# Antibody substitutions against a thioredoxin-like protein

The target is a bacterial thioredoxin-like fold domain-containing protein.

Target sequence: MKIQVAGPGCPRCKETHKNVINACAELNLAADVEYITDIAKITQLGILATPAVIVDGKVVLSGRMPTVEELKRLLQK

Starting antibody Fv, numbered sequentially along each chain: VH: QVQLVQSGAEVKKPGASVKVSCKASGYTSDDYFLHWVRQAPGQGLEWMGRIDVDGGETKYAPRLQDRVTMTRDTSTSTVYMELSSLRSEDTAVYYCARDEEVDGESRYYWGQGTTVTVSS VL: DVVMTQSPLSLPVTLGQPASISCKSSQSLLFSKGLNFLNWFQQRPGQSPRRLIYEASKRASGVPDRFSGSGSGTDFTLKISRVEAEDVGVYYCMQEFKIPYTFGQGTRLEIK

This is the structural model for those sequences.
């Protein structure tokens, strides 16, 4: 499973990244987590609002900071 | 540059509450966290919690969560920290610290500190 | 809680000589490939702290290049290549990996 967190490095984007990693740890989920801060790459991915969470190429959340519990539910789908 | 100006020194009795303010001046945005960190006399630094100014969401140190409340007033660019049921061990300098990022660069600014003395 | 342990706690240094401060965490601070949630702060006498280093090795804006940070996982180092008189103060590491965020005990740097 590949998970990407996209955002220009704001505090909410950094916390979203931490929350994804913590959700994976709580689920005992082996995931490759990437944090994307490059604005050009974010735009090329079609992301219009940050922070964004992408799971295996699909945007599952954007424009707000998810909780660890919300991420755990999203990642178990 | 952003400057953080905190309210003045406070002297309190055990059992009272204190409310410290931290006002941002200069160019500001709503896209930041504000942390509170305290330092007892001759001691190190203790993180108390932080508030996401853009929504008011808070995270507190578990040891303090029953006594600390952080709020903000976006119209005045001011964050407040209230600590209740004060004890002598709460005597400290209380700092606010702003955590933001500009153009990919992490920035971390500190207020001047507010001395709170709790004595009987 | 993640415990941060600094050594030495007192560091007398001759002007112009290098200084090195160690910070060890009770848990790994490494999140993703190469990203460590570790900060270094300097507190000069009578002043508020200021951040020197974030993400273990990135120098904050306005910090002289004689300051550098290194390390990963549980072991981190702050180095000053040539100590100057203005470097007197207490240095703290801080982890931002897990709430509550925690600081080391501090290292007091003095000119001998």
């Amino acid at each position: 499973m590949k998970i990407q967190v996209a955002g220009p490095g704001c505090p909410r984007c950094k916390e979203t990244h931490k929350n994804v990693i913590n959700a994976c740890a709580e689920l005992n989920l082996a995931a490759d987590v990437e944090y994307i801060t490059d604005i050009a790459k974010i735009t090329q991915l079609g992301i219009l609002a940050t922070p964004a969470v992408i799971v295996d190429g699909k945007v599952v959340l954007s424009g707000r900071m998810p909780t660890v519990e919300e991420l755990k539910r999203l990642l178990q789908k | 540059q952003v400057q953080l100006v905190q309210s003045g020194a406070e002297v309190k009795k055990p059992g009272a509450s204190v409310k410290v303010s931290c006002k941002a001046s200069g160019y500001t945005s709503d896209d930041y966290f504000l942390h509170w960190v305290r330092q007892a006399p001759g001691q190190g630094l203790e993180w108390m919690g932080r508030i996401d100014v853009d929504g008011g969401e808070t995270k507190y140190a578990p040891r303090l969560q029953d006594r600390v409340t952080m709020t903000r007033d976006t119209s005045t660019s001011t964050v407040y920290m209230e600590l209740s049921s004060l004890r002598s061990e709460d005597t400290a300098v209380y700092y606010c610290a702003r955590d933001e990022e500009v153009d990919g660069e992490s920035r971390y600014y500190w207020g001047q500190g507010t001395t709170v003395t709790v004595s009987s | 809680d993640v415990v941060m342990t600094q050594s030495p706690l007192s560091l007398p240094v001759t002007l112009g000589q290098p200084a090195s401060i160690s910070c060890k965490s009770s848990q790994s601070l490494l999140f993703s490939k190469g990203l460590n949630f570790l900060n270094w702060f300097q507190q000069r006498p009578g002043q508020s702290p200021r951040r020197l280093i974030y993400e273990a090795s990135k120098r904050a804006s306005g910090v002289p290049d004689r300051f550098s940070g290194s390390g990963s996982g549980t072991d981190f180092t702050l180095k000053i290549s040539r100590v100057e008189a203005e470097d007197v103060g207490v240095y703290y590491c801080m982890q931002e990996f897990k709430i509550p965020y925690t600081f080391g005990q501090g290292t007091r740097l003095e000119i001998k």

All structures and binding effects described here are computed, not measured.

## Trial 1: VL Met32 and His96

Methionine goes in place of VL Ser32, which grazes target His17 and Ile21, and histidine in place of VL Glu96, whose backbone hydrogen-bonds to target Lys18. Predicted binding suffers. The variant cannot be placed reliably on the target, so the cause is unclear. The starting design remains the template, the best design so far.

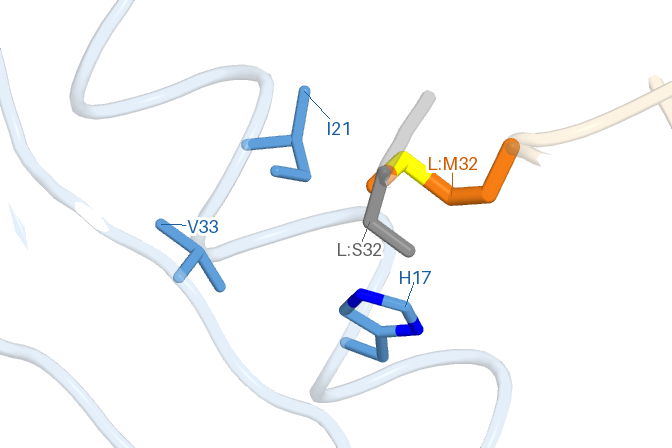
Methionine in place of VL Ser32 near target His17, Ile21 and Val33, with the old side chain gray, the new orange and the target blue. Only one of the repeated predictions is pictured each time, with dashes for its possible hydrogen bonds; only those that persist from model to model count as bonds in the text.

## Trial 2: VH Glu52 and Ala104

Swap in glutamate for VH Asp52, a salt-bridge partner of target Arg12, and alanine for VH Gly104, which brushes target Pro8, and the binder is predicted to end up weaker. Without a dependable structure, neither substitution can be singled out.

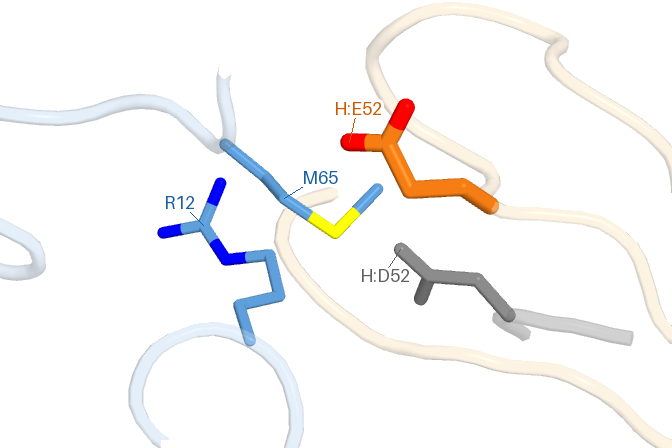
Glutamate in place of VH Asp52, with target Arg12 and Met65.

## Trial 3: VL Tyr31 and Tyr96

Tyrosines replace VL Phe31, which rests against target Lys18 and Ile21, and VL Glu96, also bound to that lysine. Modelled association is disfavored relative to the template. Crowding along the target helix is possible, but the new geometry is uncertain.

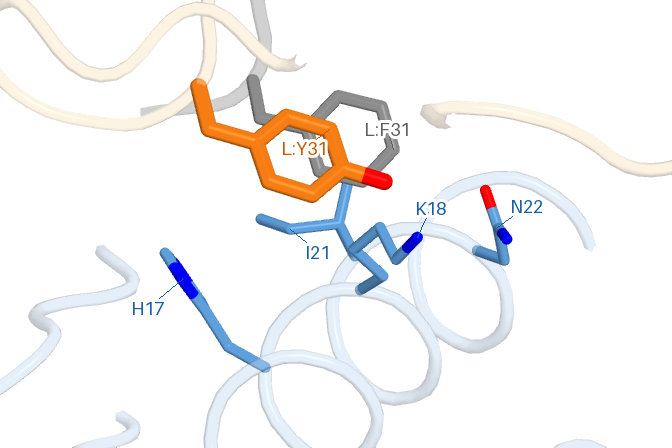
Tyrosine in place of VL Phe31, with target His17, Lys18, Ile21 and Asn22.

## Trial 4: VH Trp31 and Trp99

VH Asp31 and Asp99 form salt bridges with target Arg12 and Lys14, respectively. Tryptophan in place of each yields a binder expected to grip less firmly. No trustworthy pose emerges, though bulky neutral rings plausibly suit this basic surface poorly.

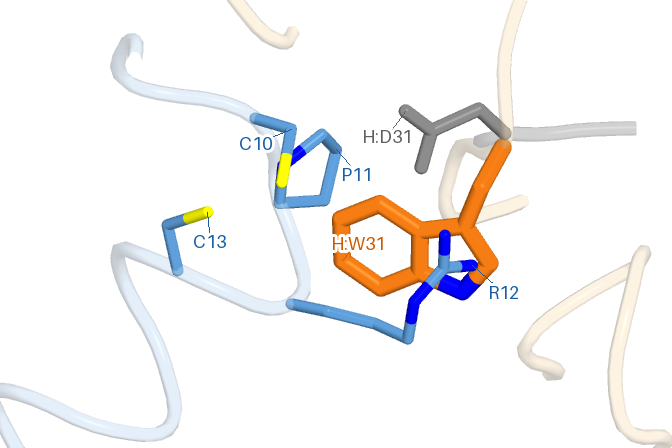
Tryptophan in place of VH Asp31, overlaid on the template's pose, with target Cys10, Pro11, Arg12 and Cys13.

## Trial 5: VH Tyr101 and VL Leu31

Tyrosine goes in place of VH Glu101, which lies against target Gly9 and Cys10, and leucine in place of VL Phe31, against target Lys18 and Ile21. The pair seems to help predicted binding greatly, and this variant becomes the template.

The tyrosine additionally reaches target Pro8 and hydrogen-bonds to its backbone, while the leucine adds target His17. Elsewhere, VL Phe37 and Glu55 engage target Lys14, and VL Leu35 meets target Tyr35. A closer fit across loop and helix may explain the gain, which cannot be assigned to either substitution alone.

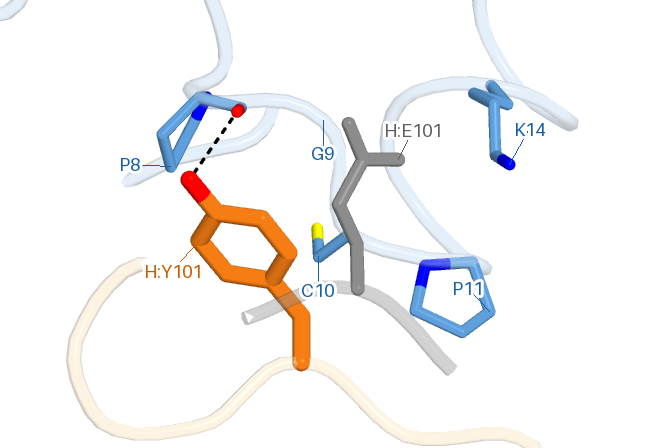
Tyrosine in place of VH Glu101, with target Pro8, Gly9, Cys10, Pro11 and Lys14.

## Trial 6: VH Tyr50 and VL Glu37

Tyrosine replaces VH Arg50, which forms a salt bridge with target Glu15, and glutamate replaces VL Phe37, which contacts target Lys14 and Lys18. Together they lower computed affinity.

The tyrosine hydrogen-bonds to target Glu15 and the glutamate bridges both lysines, but VH Asp99 loses target Pro11. The new ion pairs may not repay the loss of the original bridge and the aromatic packing.

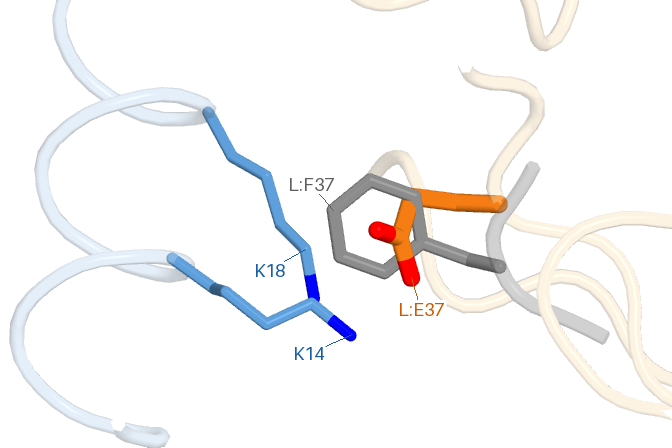
Glutamate in place of VL Phe37, with target Lys14 and Lys18.

## Trial 7: VL Gln96

With glutamine in place of VL Glu96, the CDR-L3 residue whose backbone binds target Lys18, predicted binding suffers. That hydrogen bond survives. Since the two side chains are similar in size, the likely loss is longer-range attraction between the acid and the target's lysines.

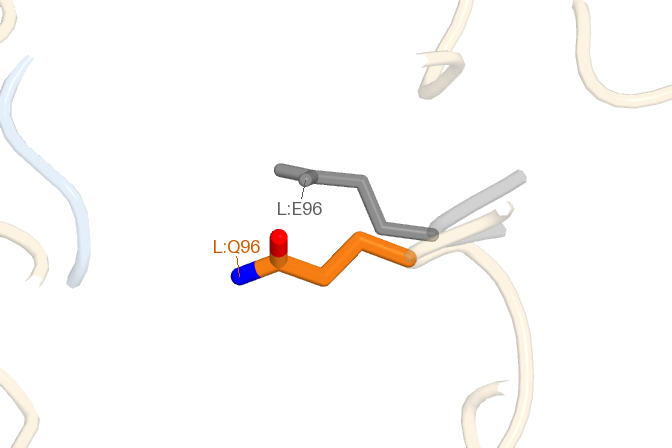
Glutamine in place of VL Glu96, with no target residue close enough to show.

## Trial 8: VH Leu54

In CDR-H2, VH Asp54 forms a salt bridge with target Arg12. Swap in leucine and the design ends up a stronger predicted binder, becoming the template.

Leucine packs against the same arginine. With VH Asp52 already offering a countercharge, another acid may cost more to strip of water than it returns.

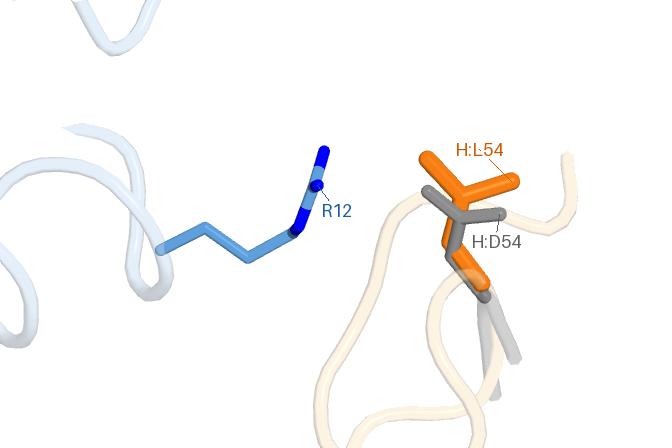
Leucine in place of VH Asp54, with target Arg12.

## Trial 9: VH Leu101 and VL Leu97

Leucines replace VH Tyr101, which covers target Pro8 through Cys10, and VL Phe97, whose backbone hydrogen-bonds to target Lys18. Modelled association is favored over the template, and both substitutions are carried forward.

VH Leu101 keeps the loop packing without the hydrogen bond, and VL Leu97 now leans on target Lys18. Nonpolar fit may outweigh the losses, which include the contacts of VL Phe37 and Glu55 with target Lys14.

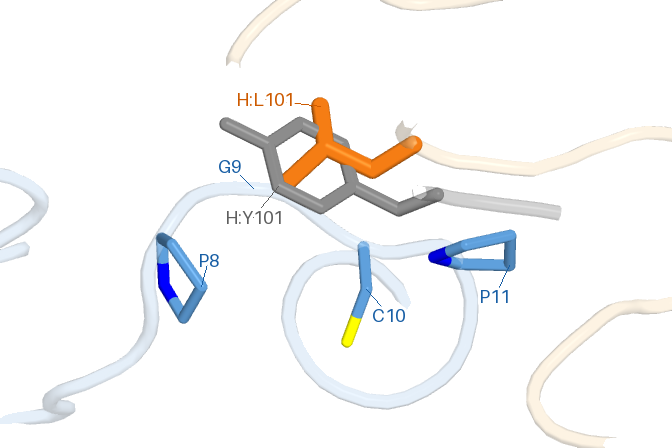
Leucine in place of VH Tyr101, with target Pro8, Gly9, Cys10 and Pro11.

## Trial 10: VH Phe101 and VL Thr31

Phenylalanine goes in place of VH Leu101 on the target loop, and threonine in place of VL Leu31, which spans target His17, Lys18 and Ile21. The resulting binder is expected to grip far less firmly.

Phenylalanine preserves the loop contacts, whereas threonine retains only target Ile21. Poorer coverage of the helix is a likely cause, despite a new salt bridge from VL Glu96 to target Lys18.

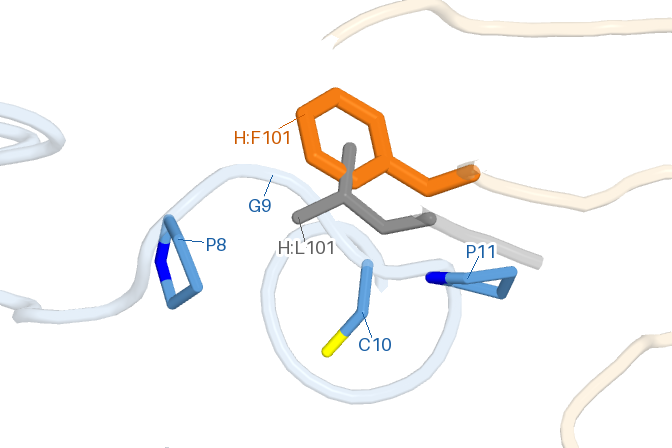
Phenylalanine in place of VH Leu101, with target Pro8, Gly9, Cys10 and Pro11.

## Trial 11: VL Tyr31 and Trp96

Tyrosine replaces VL Leu31 and tryptophan replaces VL Glu96, changing two neighbors of target Lys18. This seems to hurt predicted binding severely.

The tyrosine misses that lysine, while the tryptophan keeps the backbone bond and reaches target Lys14. Lost leucine packing and lost negative charge may both contribute.

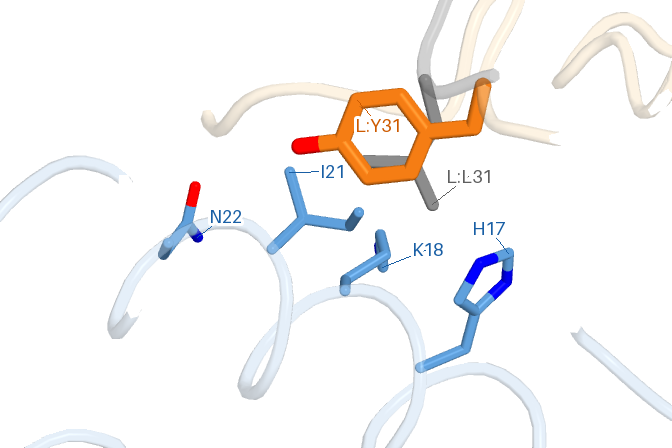
Tyrosine in place of VL Leu31, with target His17, Lys18, Ile21 and Asn22.

## Trial 12: VH Tyr52 and Tyr57

Tyrosines go in place of VH Asp52, which contacts target Arg12 and Met65, and VH Glu57, which skims that methionine. They lower computed affinity sharply.

Both rings meet target Met65, but the salt bridge to target Arg12 disappears, and VH Phe33 and Leu54 lose the arginine too. The added bulk probably disturbs the surrounding packing.

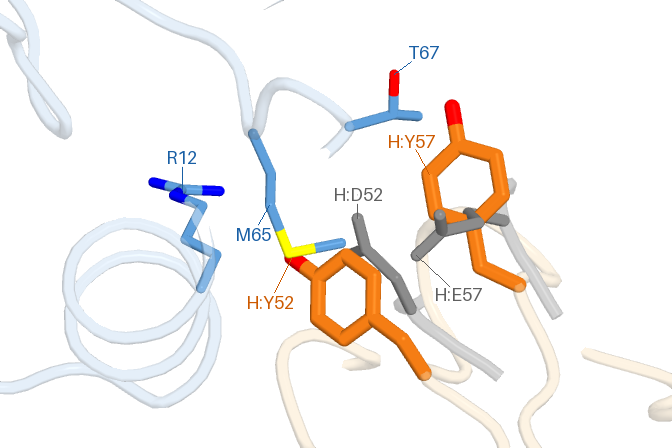
Tyrosines in place of VH Asp52 and Glu57, with target Arg12, Met65 and Thr67.

## Trial 13: VH Gln57 and Glu101

Glutamine replaces VH Glu57, at the edge of target Met65, and glutamate replaces VH Leu101, on target Pro8 through Cys10. Predicted binding is essentially unaffected, and the template stays.

Glutamine settles against the methionine and glutamate covers the same loop, while VH Leu54 loses target Arg12. VH position 101 appears tolerant, although opposing effects could be cancelling.

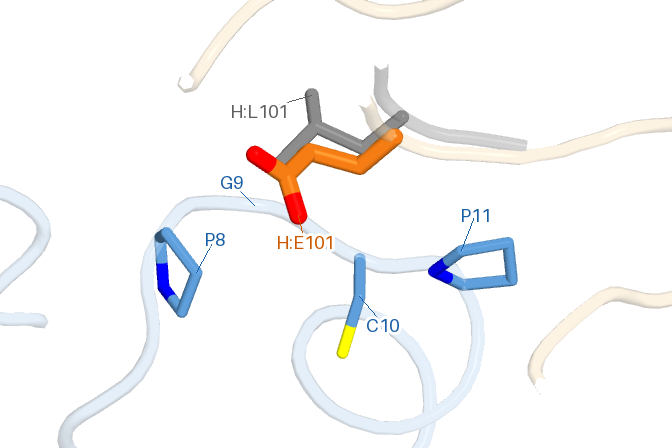
Glutamate in place of VH Leu101, with target Pro8, Gly9, Cys10 and Pro11.

## Trial 14: VH His54

Put histidine in place of VH Leu54, which lies against target Arg12, and the variant is predicted to bind much like the template, which is retained. Histidine makes the same contact, suggesting that either largely neutral side chain supplies adequate packing.

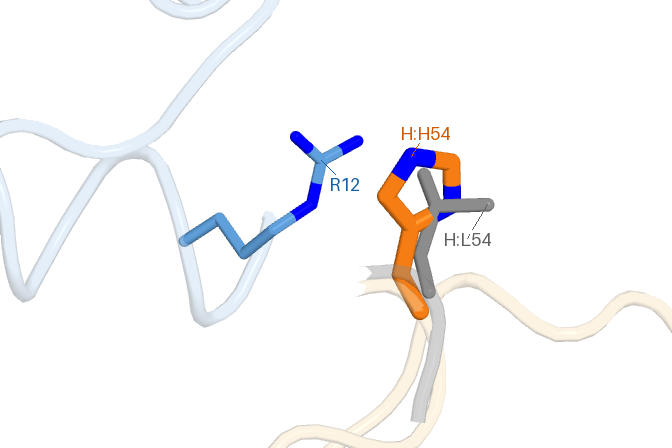
Histidine in place of VH Leu54, with target Arg12.

## Trial 15: VH Ile99

In CDR-H3, VH Asp99 rests on target Pro11. For the binder carrying isoleucine in its place, modelled association is strongly disfavored.

The proline contact persists and VL Glu55 regains its bridge to target Lys14, so the contacts do not explain the loss. The aspartate may shape its own loop or help balance that lysine's charge.

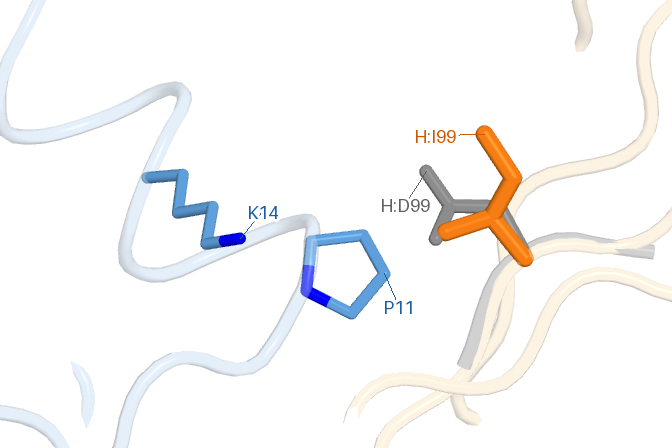
Isoleucine in place of VH Asp99, with target Pro11 and Lys14.

## Trial 16: VH Glu52

Glutamate in place of VH Asp52, the ionic partner of target Arg12, yields a binder expected to grip about as firmly as the template, which stays unchanged.

Packing against target Arg12 and Met65 persists without the salt bridge. That bridge therefore seems dispensable, and the loss in trial 2 may reflect VH Ala104 or the different template.

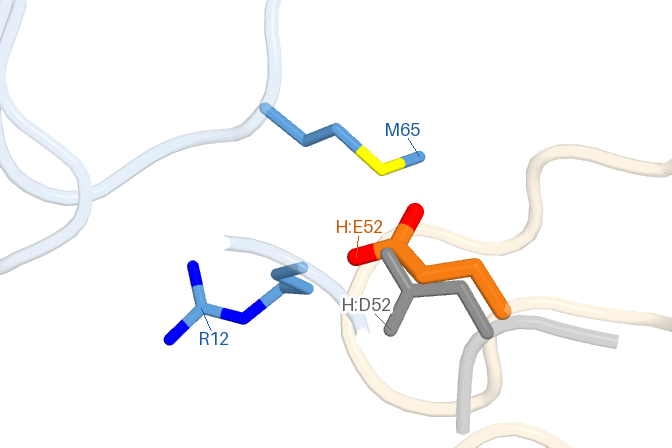
Glutamate in place of VH Asp52, with target Arg12 and Met65.

## Trial 17: VH Leu106 and VL Ser31

Leucine replaces VH Ser106, which just reaches target Lys14, and serine replaces VL Leu31 on target His17, Lys18 and Ile21. The pair seems to hurt predicted binding greatly.

The new leucine only grazes target Gly9, and the serine scarcely reaches the helix. Neighboring VL residues gain contacts while VH loses some, suggesting that the binder shifts, perhaps for want of a nonpolar anchor.

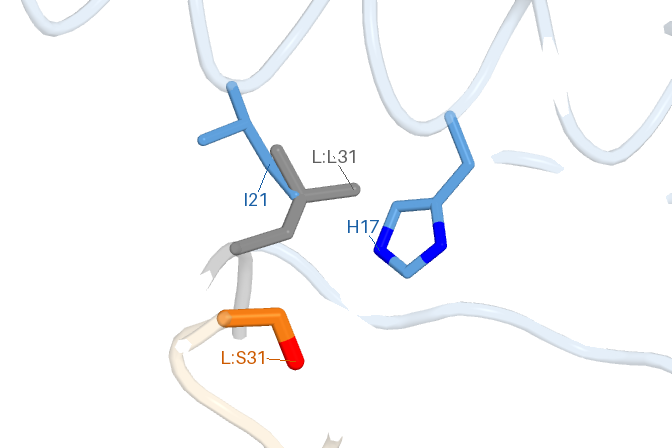
Serine in place of VL Leu31, with the template overlaid on the new pose, near target His17 and Ile21.

## The final template

The best design comes from trial 9 and is predicted to bind far better than the start. It differs by leucines at VH positions 54 and 101 and VL positions 31 and 97.

Final sequence: VH: QVQLVQSGAEVKKPGASVKVSCKASGYTSDDYFLHWVRQAPGQGLEWMGRIDVLGGETKYAPRLQDRVTMTRDTSTSTVYMELSSLRSEDTAVYYCARDELVDGESRYYWGQGTTVTVSS VL: DVVMTQSPLSLPVTLGQPASISCKSSQSLLLSKGLNFLNWFQQRPGQSPRRLIYEASKRASGVPDRFSGSGSGTDFTLKISRVEAEDVGVYYCMQELKIPYTFGQGTRLEIK

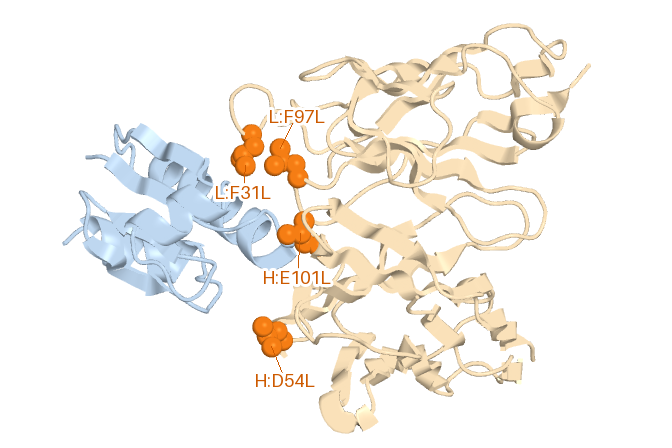
The final complex, with the target pale blue, the binder pale orange and side chains that differ from the start as orange spheres.

## What the target wants

Along target His17, Lys18 and Ile21, the predictions favor medium-sized nonpolar packing. Every trial that replaces VL Leu31 fares far worse, although each includes a second substitution. VL Phe37, Leu97 and Tyr101 help surround the lysine.

Around target Arg12, they favor leucine or histidine over aspartate at VH 54, beside either acid at VH 52. VH Phe33 supplies broad aromatic contact, VH Arg50 pairs with target Glu15, and VH 101 appears to accept varied side chains covering target Pro8 through Cys10.

The predictions also favor keeping the acids VH Asp99 and VL Glu96, even without direct salt bridges. They argue against paired aromatics at VH 52 and 57, against small polar residues or tyrosine at VL 31, and against assuming that extra salt bridges strengthen binding.